Our target was a DUF2288 domain-containing protein from Bacteriovoracales, possibly just one domain of it: MSKELKDKLKEEIDQASWAMLEDHYKRGAVFLVNKVELEDVGVALATDDTQKVKLWLDNEELVKVDEPHQKEWEKTANEKNFKFLIIQPYVLIQLLN

We started from this antibody Fv: VH: QVQLVQSGAEVKKPGSSVKVSCEASGVNFKYEAFSWVRQAPGQGLEWMGGISIKLGAANYAQKFQGRVTITADGLTSTVYMELSRLRSEDTAVYFCARLRGYINRPYGALAIWGQGTMVTVSA VL: DIQMTQSPSSLSASVGDRVTITCRASQSVDFMLNWYQQKPGKAPSLLIFSSSLLKSGVPSRFSGSGSGTDFTLTISSLQPEDFATYYCQQYAESPATFGQGTKVEIK

Predicted starting complex, target first:
Amino acid sequence: MSKELKDKLKEEIDQASWAMLEDHYKRGAVFLVNKVELEDVGVALATDDTQKVKLWLDNEELVKVDEPHQKEWEKTANEKNFKFLIIQPYVLIQLLN
Amino acid sequence: QVQLVQSGAEVKKPGSSVKVSCEASGVNFKYEAFSWVRQAPGQGLEWMGGISIKLGAANYAQKFQGRVTITADGLTSTVYMELSRLRSEDTAVYFCARLRGYINRPYGALAIWGQGTMVTVSA
Amino acid sequence: DIQMTQSPSSLSASVGDRVTITCRASQSVDFMLNWYQQKPGKAPSLLIFSSSLLKSGVPSRFSGSGSGTDFTLTISSLQPEDFATYYCQQYAESPATFGQGTKVEIK
């Protein structure tokens, strides 16, 4: 059930540059996922698991992207530095290591 | 790999119906959504309708309401489009396409397209 | 229905040119705008979704921008393989209408 959804969301993950994300940042939709798996955050959002989302916000595993991030990332705006997953209206991103 | 394979070309008389199939492979059909888009010779793209498998719900452009039915068979991972009361202006290539992303409605970005099915309506 | 109007309807350009195609919605579609490329005799292919997000495998010379009612597709350096017709499509509400298309011809 949730494994099937997780597998679907994993299929939808793609890579992006900051230039591709910038308009979504301006509308306040971009959230950074630190070390938790991107698709696990996706499942929690898609299933309205407010307890997991609150935990990740509280411990900064999930962070709204803000001006310090934008200023750093625009320095390499055309490099594909992120993977992303859309759970409308949000764009979840994670740095590629 | 995800692939959409459509049924073959059809020649139909005015007043009849056509049912085009679109078989999806390489997907978990339960979470998919599909649209049907047609293109008359030398013309642009026209969205006809779509279906969300998860919701079990179809939605149609008003222009086709009452003439088009979009259905799905989960056992065969196949989506169907049936257009009734055909007329010569229905001559077109009919495409099925799979939506990108997880979405709770039968329209969105069309990431994977079938090869198209030519339907010719002539006397 | 939301009407999508593309400009220009056709254009001719040389290899290496910067090409800009615009798409205007009759009412706001927020960011819910896609761009497709179609070559003669082929199915359309998705280039850009959600206004600015490139589909995997699409060359970086393609970019999209805009929100609300006004959107652009830009090809920064036109290549011979970019000869095609380009369509925008909104998905903010049903029916998910397409623009009328822009035919790009290479001189």
């Amino acid at each position: 059930m949730s494994k099937e959804l997780k597998d679907k969301l994993k299929e939808e993950i793609d890579q992006a540059s900051w230039a591709m994300l910038e308009d979504h940042y301006k509308r306040g939709a971009v959230f950074l996922v630190n070390k938790v798996e991107l698709e696990d955050v996706g499942v929690a959002l898609a299933t309205d698991d407010t307890q997991k989302v609150k935990l990740w916000l509280d411990n900064e595993e999930l962070v709204k992207v803000d001006e310090p991030h934008q200023k750093e990332w625009e320095k390499t705006a055309n490099e594909k530095n992120f993977k992303f997953l859309i759970i409308q209206p949000y764009v979840l991103i994670q740095l590629l290591n | 790999q995800v692939q959409l394979v459509q049924s073959g070309a059809e020649v139909k008389k005015p007043g009849s119906s056509v049912k085009v199939s679109c078989e999806a492979s390489g997907v978990n059909f339960k979470y998919e959504a599909f649209s049907w888009v047609r293109q008359a010779p030398g013309q642009g793209l026209e969205w006809m309708g779509g279906i969300s498998i998860k919701l079990g719900a179809a939605n149609y452009a008003q222009k086709f309401q009452g003439r088009v039915t979009i259905t799905a068979d989960g056992l065969t991972s196949t989506v169907y489009m049936e257009l009734s009361r055909l007329r010569s202006e229905d001559t077109a290539v009919y495409f099925c396409a799979r939506l990108r992303g997880y979405i709770n409605r039968p329209y969105g970005a069309l990431a994977i397209w079938g090869q198209g099915t030519m339907v010719t309506v002539s006397a | 229905d939301i009407q999508m109007t593309q400009s220009p309807s056709s254009l001719s350009a040389s290899v290496g040119d910067r090409v800009t195609i615009t798409c205007r919605a009759s009412q706001s579609v927020d960011f819910m705008l896609n761009w497709y490329q179609q070559k003669p005799g082929k199915a359309p292919s998705l280039l850009i979704f959600s206004s600015s997000l490139l589909k995997s495998g699409v060359p970086s010379r393609f970019s999209g921008s805009g929100s609300g009612t006004d959107f652009t597709l830009t090809i920064s350096s036109l290549q011979p393989e970019d000869f095609a017709t380009y369509y925008c499509q909104q998905y903010a509400e049903s029916p998910a209408t397409f623009g009328q298309g822009t035919k790009v011809e290479i001189k």

The site took in a charged helical stretch carrying E4, K8, E11 and E12, which faced the heavy chain, and a patch around M20, H24, R27 and the strand residues F84 and I86, which faced the light chain. I'll prefix binder residues with H: for heavy or L: for light, numbered sequentially along each chain. Anything without a prefix and colon, such as H24 or L5, belongs to the target.

All the structures and binding effects you'll meet were predicted by computation, and none was measured. Each candidate was built on the best design so far, the working design, and compared with it.

## Candidate 1

We begin with H:K30R, H:R98K and L:L54G, which together ranked about level with the start and were not kept. Arginine at H:30 preserved the salt bridge to E4. Lysine at H:98 lost the bridges to E11 and E12 while staying near the like-charged K8, and glycine at L:54 gave up most of the contact with M20. Either those losses mattered little, or the edits offset one another.

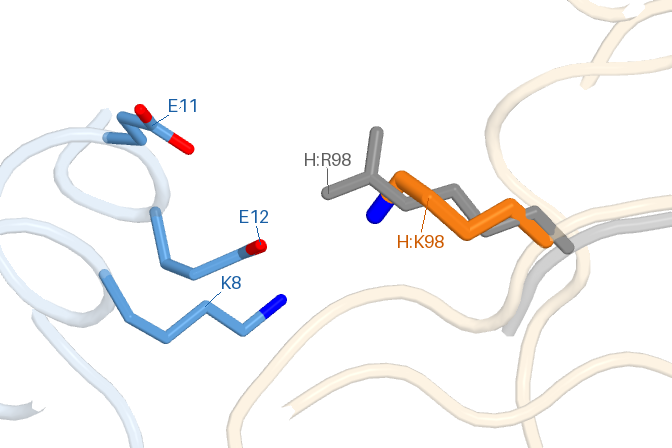
H:R98K beside K8, E11 and E12, with the old side chain in gray, the new one in orange and target residues in blue. These views use one predicted model apiece and draw its polar contacts as dashes; the text counts only contacts that most of the models share.

## Candidate 2

H:R100K, on its own, left the ranking essentially unchanged. Lysine kept arginine's hydrogen bond to the E12 backbone and added salt bridges to E12 and D14, while L:S56 lost its backbone hydrogen bond to D14. Either positive side chain seemed to suit this acidic spot, and we stayed with the starting design.

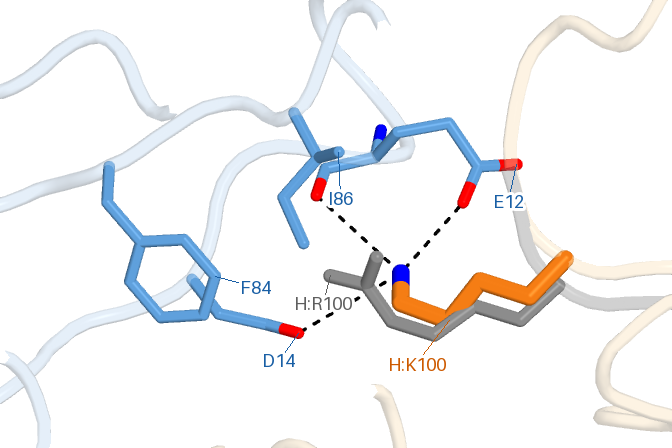
H:R100K with E12, D14, F84 and I86.

## Candidate 3

With H:N28Y, H:Y31K and L:F49I, the candidate ranked far lower. H:Y31 had lain against E4, L5 and K8 and hydrogen-bonded to the M1 backbone; lysine only grazed M1 and K8. Isoleucine at L:49 held I86 but lost F84. The new H:Y28 settled against E4, though H:K30 lost its bridge there. Thinner packing on both chains was a plausible cause.

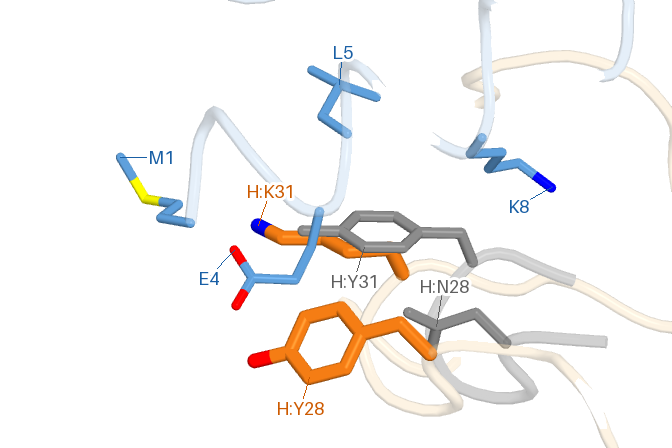
H:Y31K and H:N28Y with M1, E4, L5 and K8.

## Candidate 4

Next came H:Y31E, L:L53I and L:Y91F, and they ranked lower. Glutamate at H:31 kept only the K8 contact and put a negative charge near E4. Isoleucine at L:53 still met M20, H24 and F84 but missed I86. L:91 hardly reached Q88 with either ring, so I'd suspect the other edits, without being able to separate them.

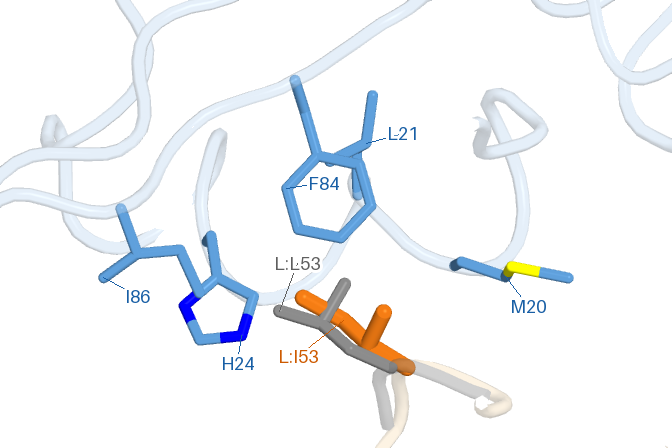
L:L53I among M20, L21, H24, F84 and I86.

## Candidate 5

The single edit L:F31P ranked higher and gave us a new working design. Phenylalanine had rested against H24, R27 and Q88, and proline let go of Q88. But now L:D30 formed a salt bridge with R27, and the L:G66 backbone hydrogen-bonded to it. The compact, rigid proline may have let its surroundings close in on that arginine.

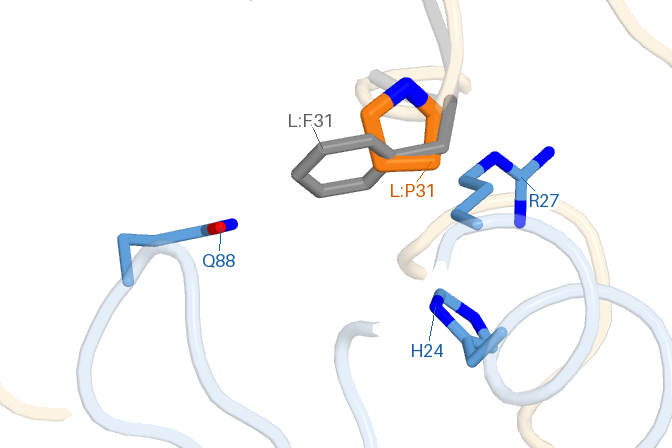
L:F31P with H24, R27 and Q88.

## Candidate 6

Combining H:K30A, H:E32I and L:L53H sent the ranking far lower. No reliable binding pose emerged, so we can only ask what was removed. H:K30 had been marginal by then, but H:E32 had formed a salt bridge with K8, and L:L53 had sat among M20, H24, F84 and I86. A polar histidine may have fitted that largely greasy patch poorly.

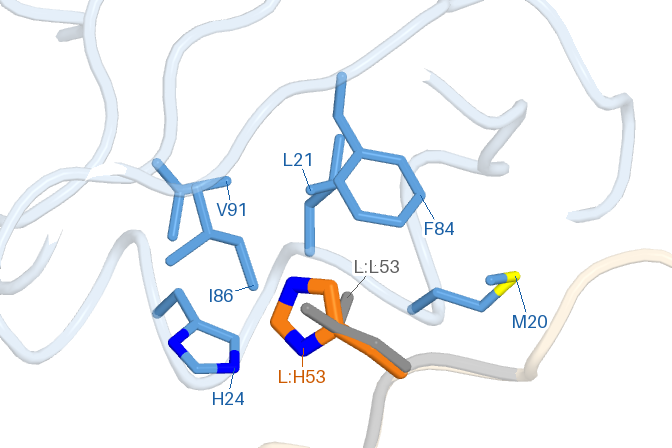
L:L53H, laid onto the earlier design's pose, with M20, L21, H24, F84, I86 and V91.

## Candidate 7

H:I103T, L:P31Y and L:L54Q ranked higher, and all three were carried forward. Tyrosine at L:31 covered H24 and R27, regained Q88 and hydrogen-bonded to it, although the R27 bonds from L:D30 and L:G66 disappeared. Glutamine at L:54 leaned on M20 as leucine had, and H:103 made no lasting contact either way. The tyrosine was the most visible change, but this candidate couldn't assign the credit.

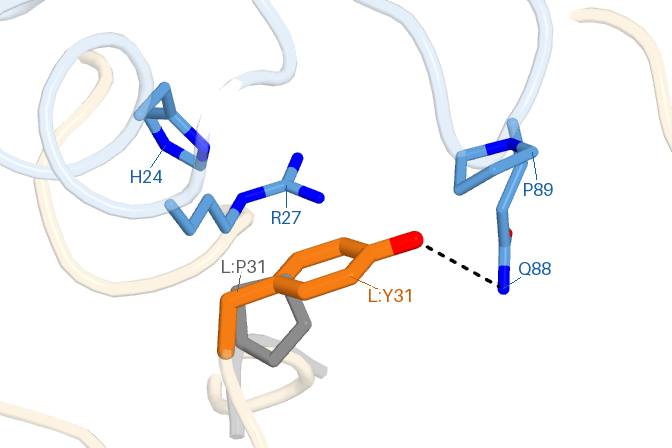
L:P31Y with H24, R27, Q88 and P89.

## Candidate 8

Making H:N28T neither raised nor lowered the ranking appreciably, and it was set aside. Asparagine had only brushed E4, and threonine had no consistent partner. Elsewhere, L:S52 came to rest against M20. A position this peripheral apparently had little to lose.

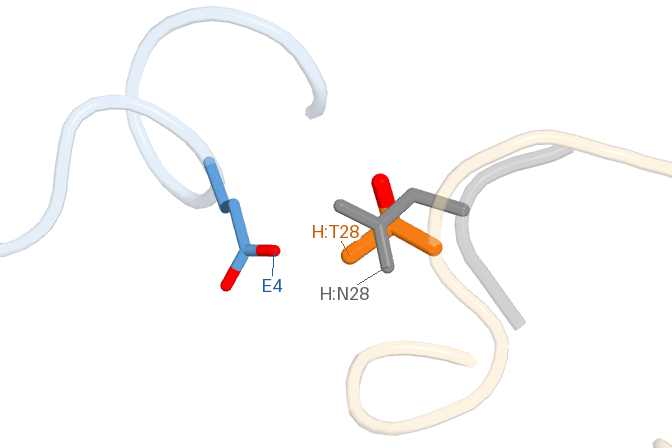
H:N28T near E4.

## Candidate 9

L:Y31D ranked lower. You might have liked its chemistry, because aspartate made a salt bridge with R27 and both touched and hydrogen-bonded to H24. But it surrendered the ring's packing against R27 and all contact with Q88. Since this edit came alone, I'd infer that an exposed charge pair was worth less here than the surface a ring covered.

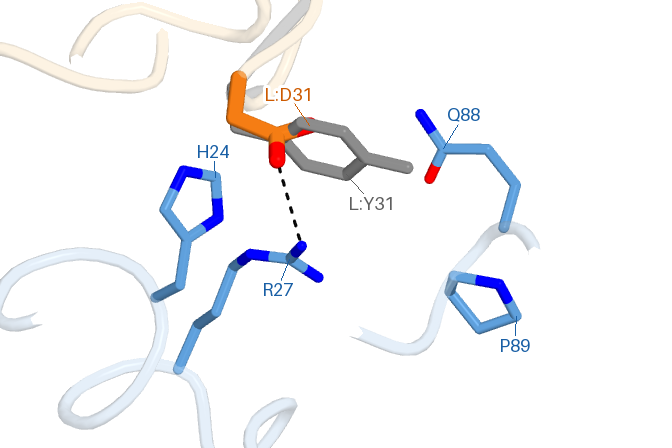
L:Y31D with H24, R27, Q88 and P89.

## Candidate 10

The set H:R105N, L:M32P and L:S52T also ranked lower. H:105 and L:32 lost their faint contacts with Q88, while threonine at L:52 kept serine's hydrogen bonds to H24 and the M20 backbone. Other contacts shifted both ways, with H:R100 gaining D14 and H:Y102 losing L9. The contacts didn't clearly explain the drop, though proline might have strained its loop.

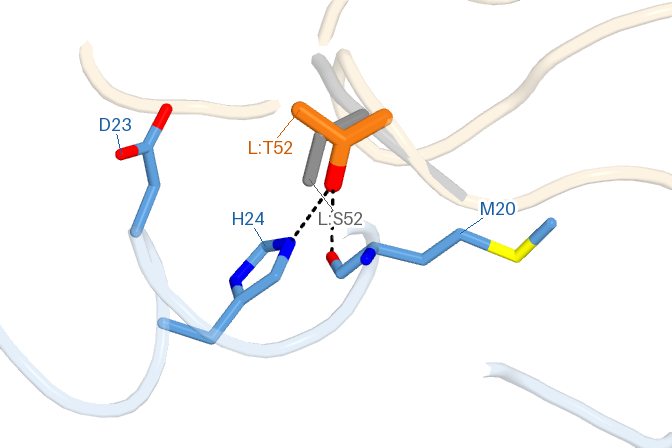
L:S52T with M20, D23 and H24.

## Candidate 11

Bringing together H:Y31L, H:R100K and L:S52T produced a candidate that ranked higher and became the working design. Leucine at H:31 stayed against E4 and K8 but released L5. H:K100 traded a backbone hydrogen bond for salt bridges to E12 and D14, and L:T52 preserved serine's bonds. The H:G101 backbone gained K8, while H:R98 lost E12, H:Y102 lost L9, and H:E32 no longer crowded E11.

Notice that H:R100K had been neutral alone, and L:S52T had appeared in a lower-ranked set. The gain could have come from the leucine or from the combination.

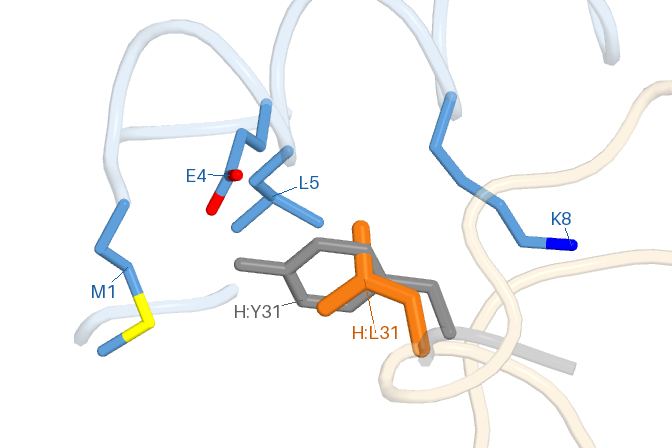
H:Y31L with M1, E4, L5 and K8.

## Candidate 12

When L:Y31T was tried, it ranked lower. Tyrosine had spanned H24, R27 and Q88, whereas the short threonine reached only H24. Remember that proline had done well without Q88, so the likelier weakness, shared with aspartate, was the lost packing against R27.

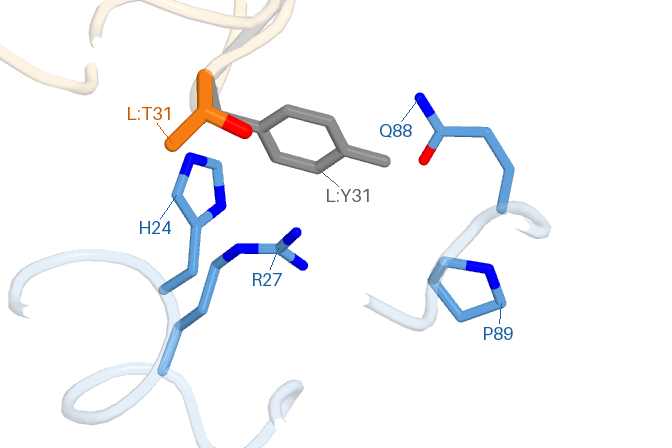
L:Y31T with H24, R27, Q88 and P89.

## Candidate 13

A far lower ranking followed H:R98L, L:F49W and L:L53I. Leucine at H:98 removed the repulsion with K8, but also the bridge to E11. Tryptophan at L:49 kept F84 and I86, while isoleucine at L:53 lost H24 and I86. Bonds from H:K100 to D14 and L:Q54 to K80 went too. Candidate 1 had lost the E11 bridge without obvious cost, so that loss alone seemed an insufficient explanation.

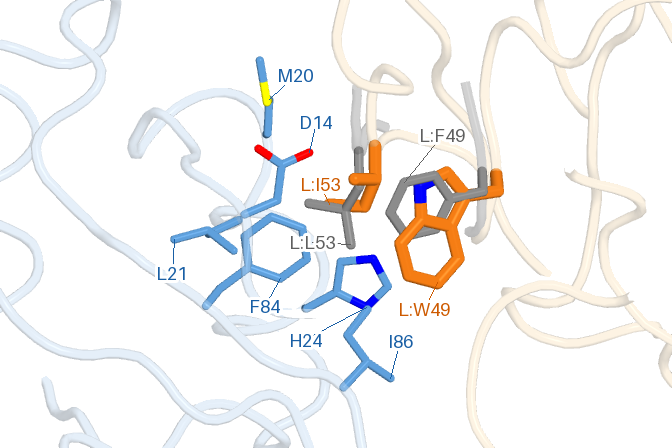
L:L53I and L:F49W with D14, M20, L21, H24, F84 and I86.

## Candidate 14

Three aromatic edits, H:L99Y, H:R105Y and L:L53F, ranked lower. Neither tyrosine engaged the target consistently. Phenylalanine at L:53 kept all of leucine's partners and added A16, L21 and V91, yet the links from H:K100 to D14 and L:Q54 to K80 broke. The larger ring may have displaced its neighbors, or the tyrosines may have disturbed their loop.

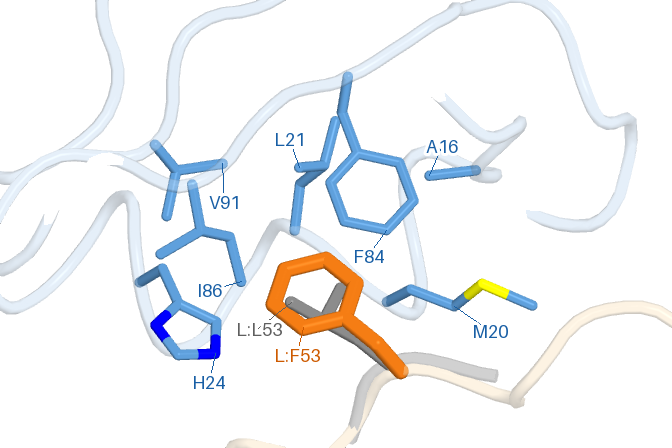
L:L53F among A16, M20, L21, H24, F84, I86 and V91.

## Candidate 15

L:T52I, with nothing else changed, ranked far lower. Threonine had hydrogen-bonded to H24 and the M20 backbone. Isoleucine pressed against M20, D23 and H24 but could make neither bond, and L:Y31 slipped off Q88. Both side chains are branched, so the missing hydroxyl was the likely problem, perhaps worsened by extra bulk.

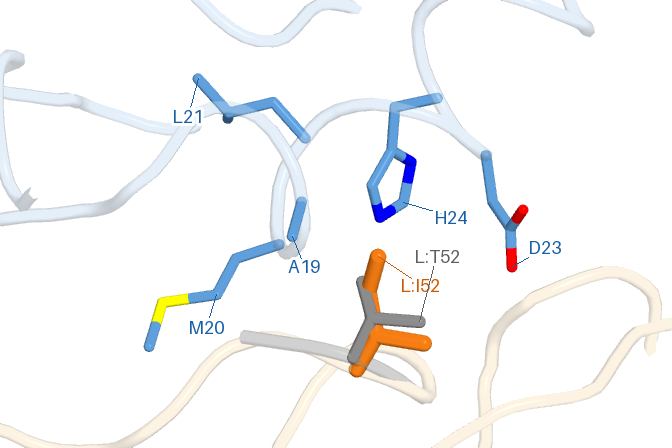
L:T52I with A19, M20, L21, D23 and H24.

## Candidate 16

H:E32D, L:T52V and L:Y91F likewise ranked far lower. Aspartate at H:32 maintained the salt bridge to K8, and L:91 remained at the fringe of Q88. Valine is nearly threonine's shape, yet it lost the hydrogen bonds and only skimmed M20, D23 and H24. Although it wasn't isolated, that pointed again to the hydroxyl.

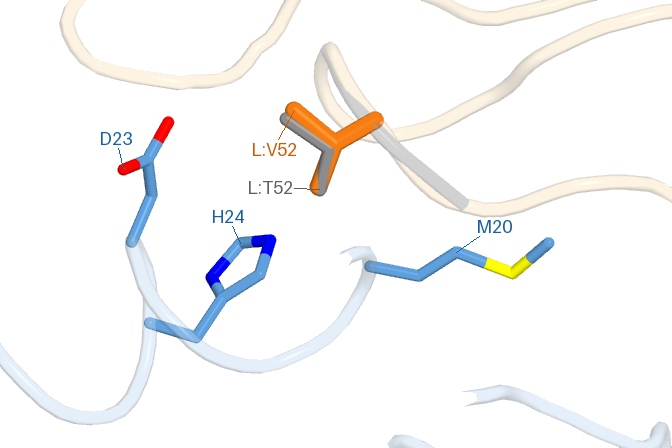
L:T52V with M20, D23 and H24.

## Candidate 17

The candidate carrying L:F49I, L:T52W and L:L53K came out far lower, with no dependable pose to inspect. These edits shrank the ring that had covered F84 and I86, replaced the hydroxyl at L:52 with a bulky indole, and put a charge where leucine had met the hydrophobic patch. Any of them could have contributed.

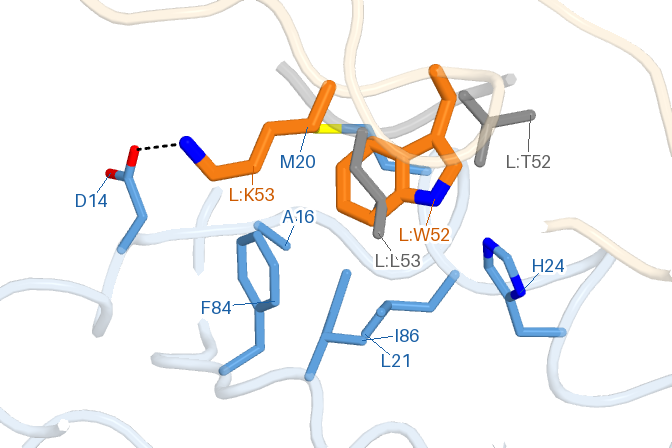
L:T52W and L:L53K with D14, A16, M20, L21, H24, F84 and I86.

## Candidate 18

H:E32Q ranked on a par with the working design and was not adopted. Glutamine replaced the salt bridge to K8 with a hydrogen bond and packing. Meanwhile H:L31 reached L5, H:R98 regained E12, and L:S56 bonded to D14. A neutral polar partner for K8 appeared to be enough.

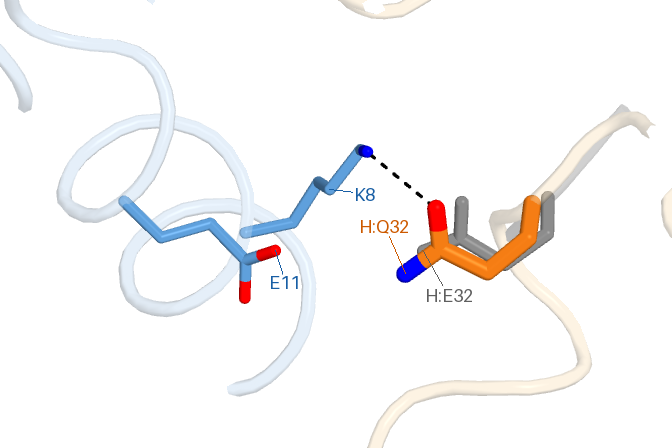
H:E32Q with K8 and E11.

## What the target wanted

The best design overall was candidate 11: VH: QVQLVQSGAEVKKPGSSVKVSCEASGVNFKLEAFSWVRQAPGQGLEWMGGISIKLGAANYAQKFQGRVTITADGLTSTVYMELSRLRSEDTAVYFCARLKGYTNRPYGALAIWGQGTMVTVSA VL: DIQMTQSPSSLSASVGDRVTITCRASQSVDYMLNWYQQKPGKAPSLLIFSSTLQKSGVPSRFSGSGSGTDFTLTISSLQPEDFATYYCQQYAESPATFGQGTKVEIK

It differed from the start by H:Y31L, H:R100K, H:I103T, L:F31Y, L:S52T and L:L54Q. It ranked far higher than the start, with a confidently predicted interface.

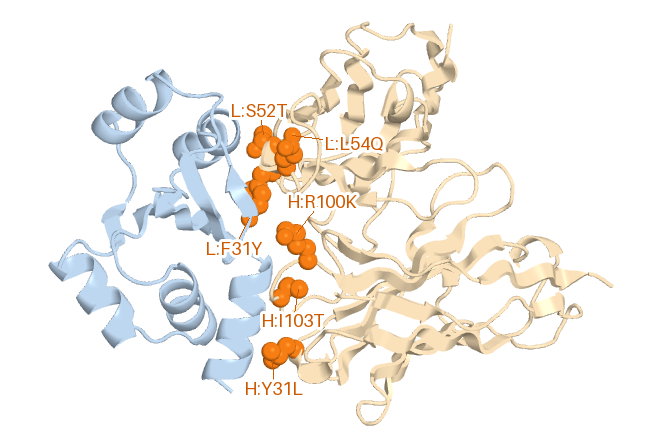
The whole final complex, with the target in pale blue, the binder in pale orange and side chains that differ from the start as orange spheres.

So what should you take away? On the light chain, the predictions favored a small hydroxyl side chain at L:52, bonded to H24 and the M20 backbone. At L:31 they favored a ring, tyrosine or proline, lying against both H24 and R27. They also favored keeping L:F49 and L:L53 over F84 and I86, although replacements there were only tried alongside other edits.

On the heavy chain, they favored complementing the target's charges: H:K30 for E4, H:R98 for E11, and lysine or arginine at H:100 beside E12 and D14. K8 accepted glutamate or glutamine at H:32. Leucine or tyrosine at H:31 supplied packing along that helix, as did H:Y102 against L5 and A46, though the latter was never varied.

The clearest things to avoid, by these predictions, were a purely hydrophobic side chain at L:52 and a short polar one at L:31. More tentatively, they argued against charge at H:31 and against polar, beta-branched or bulkier replacements for L:L53.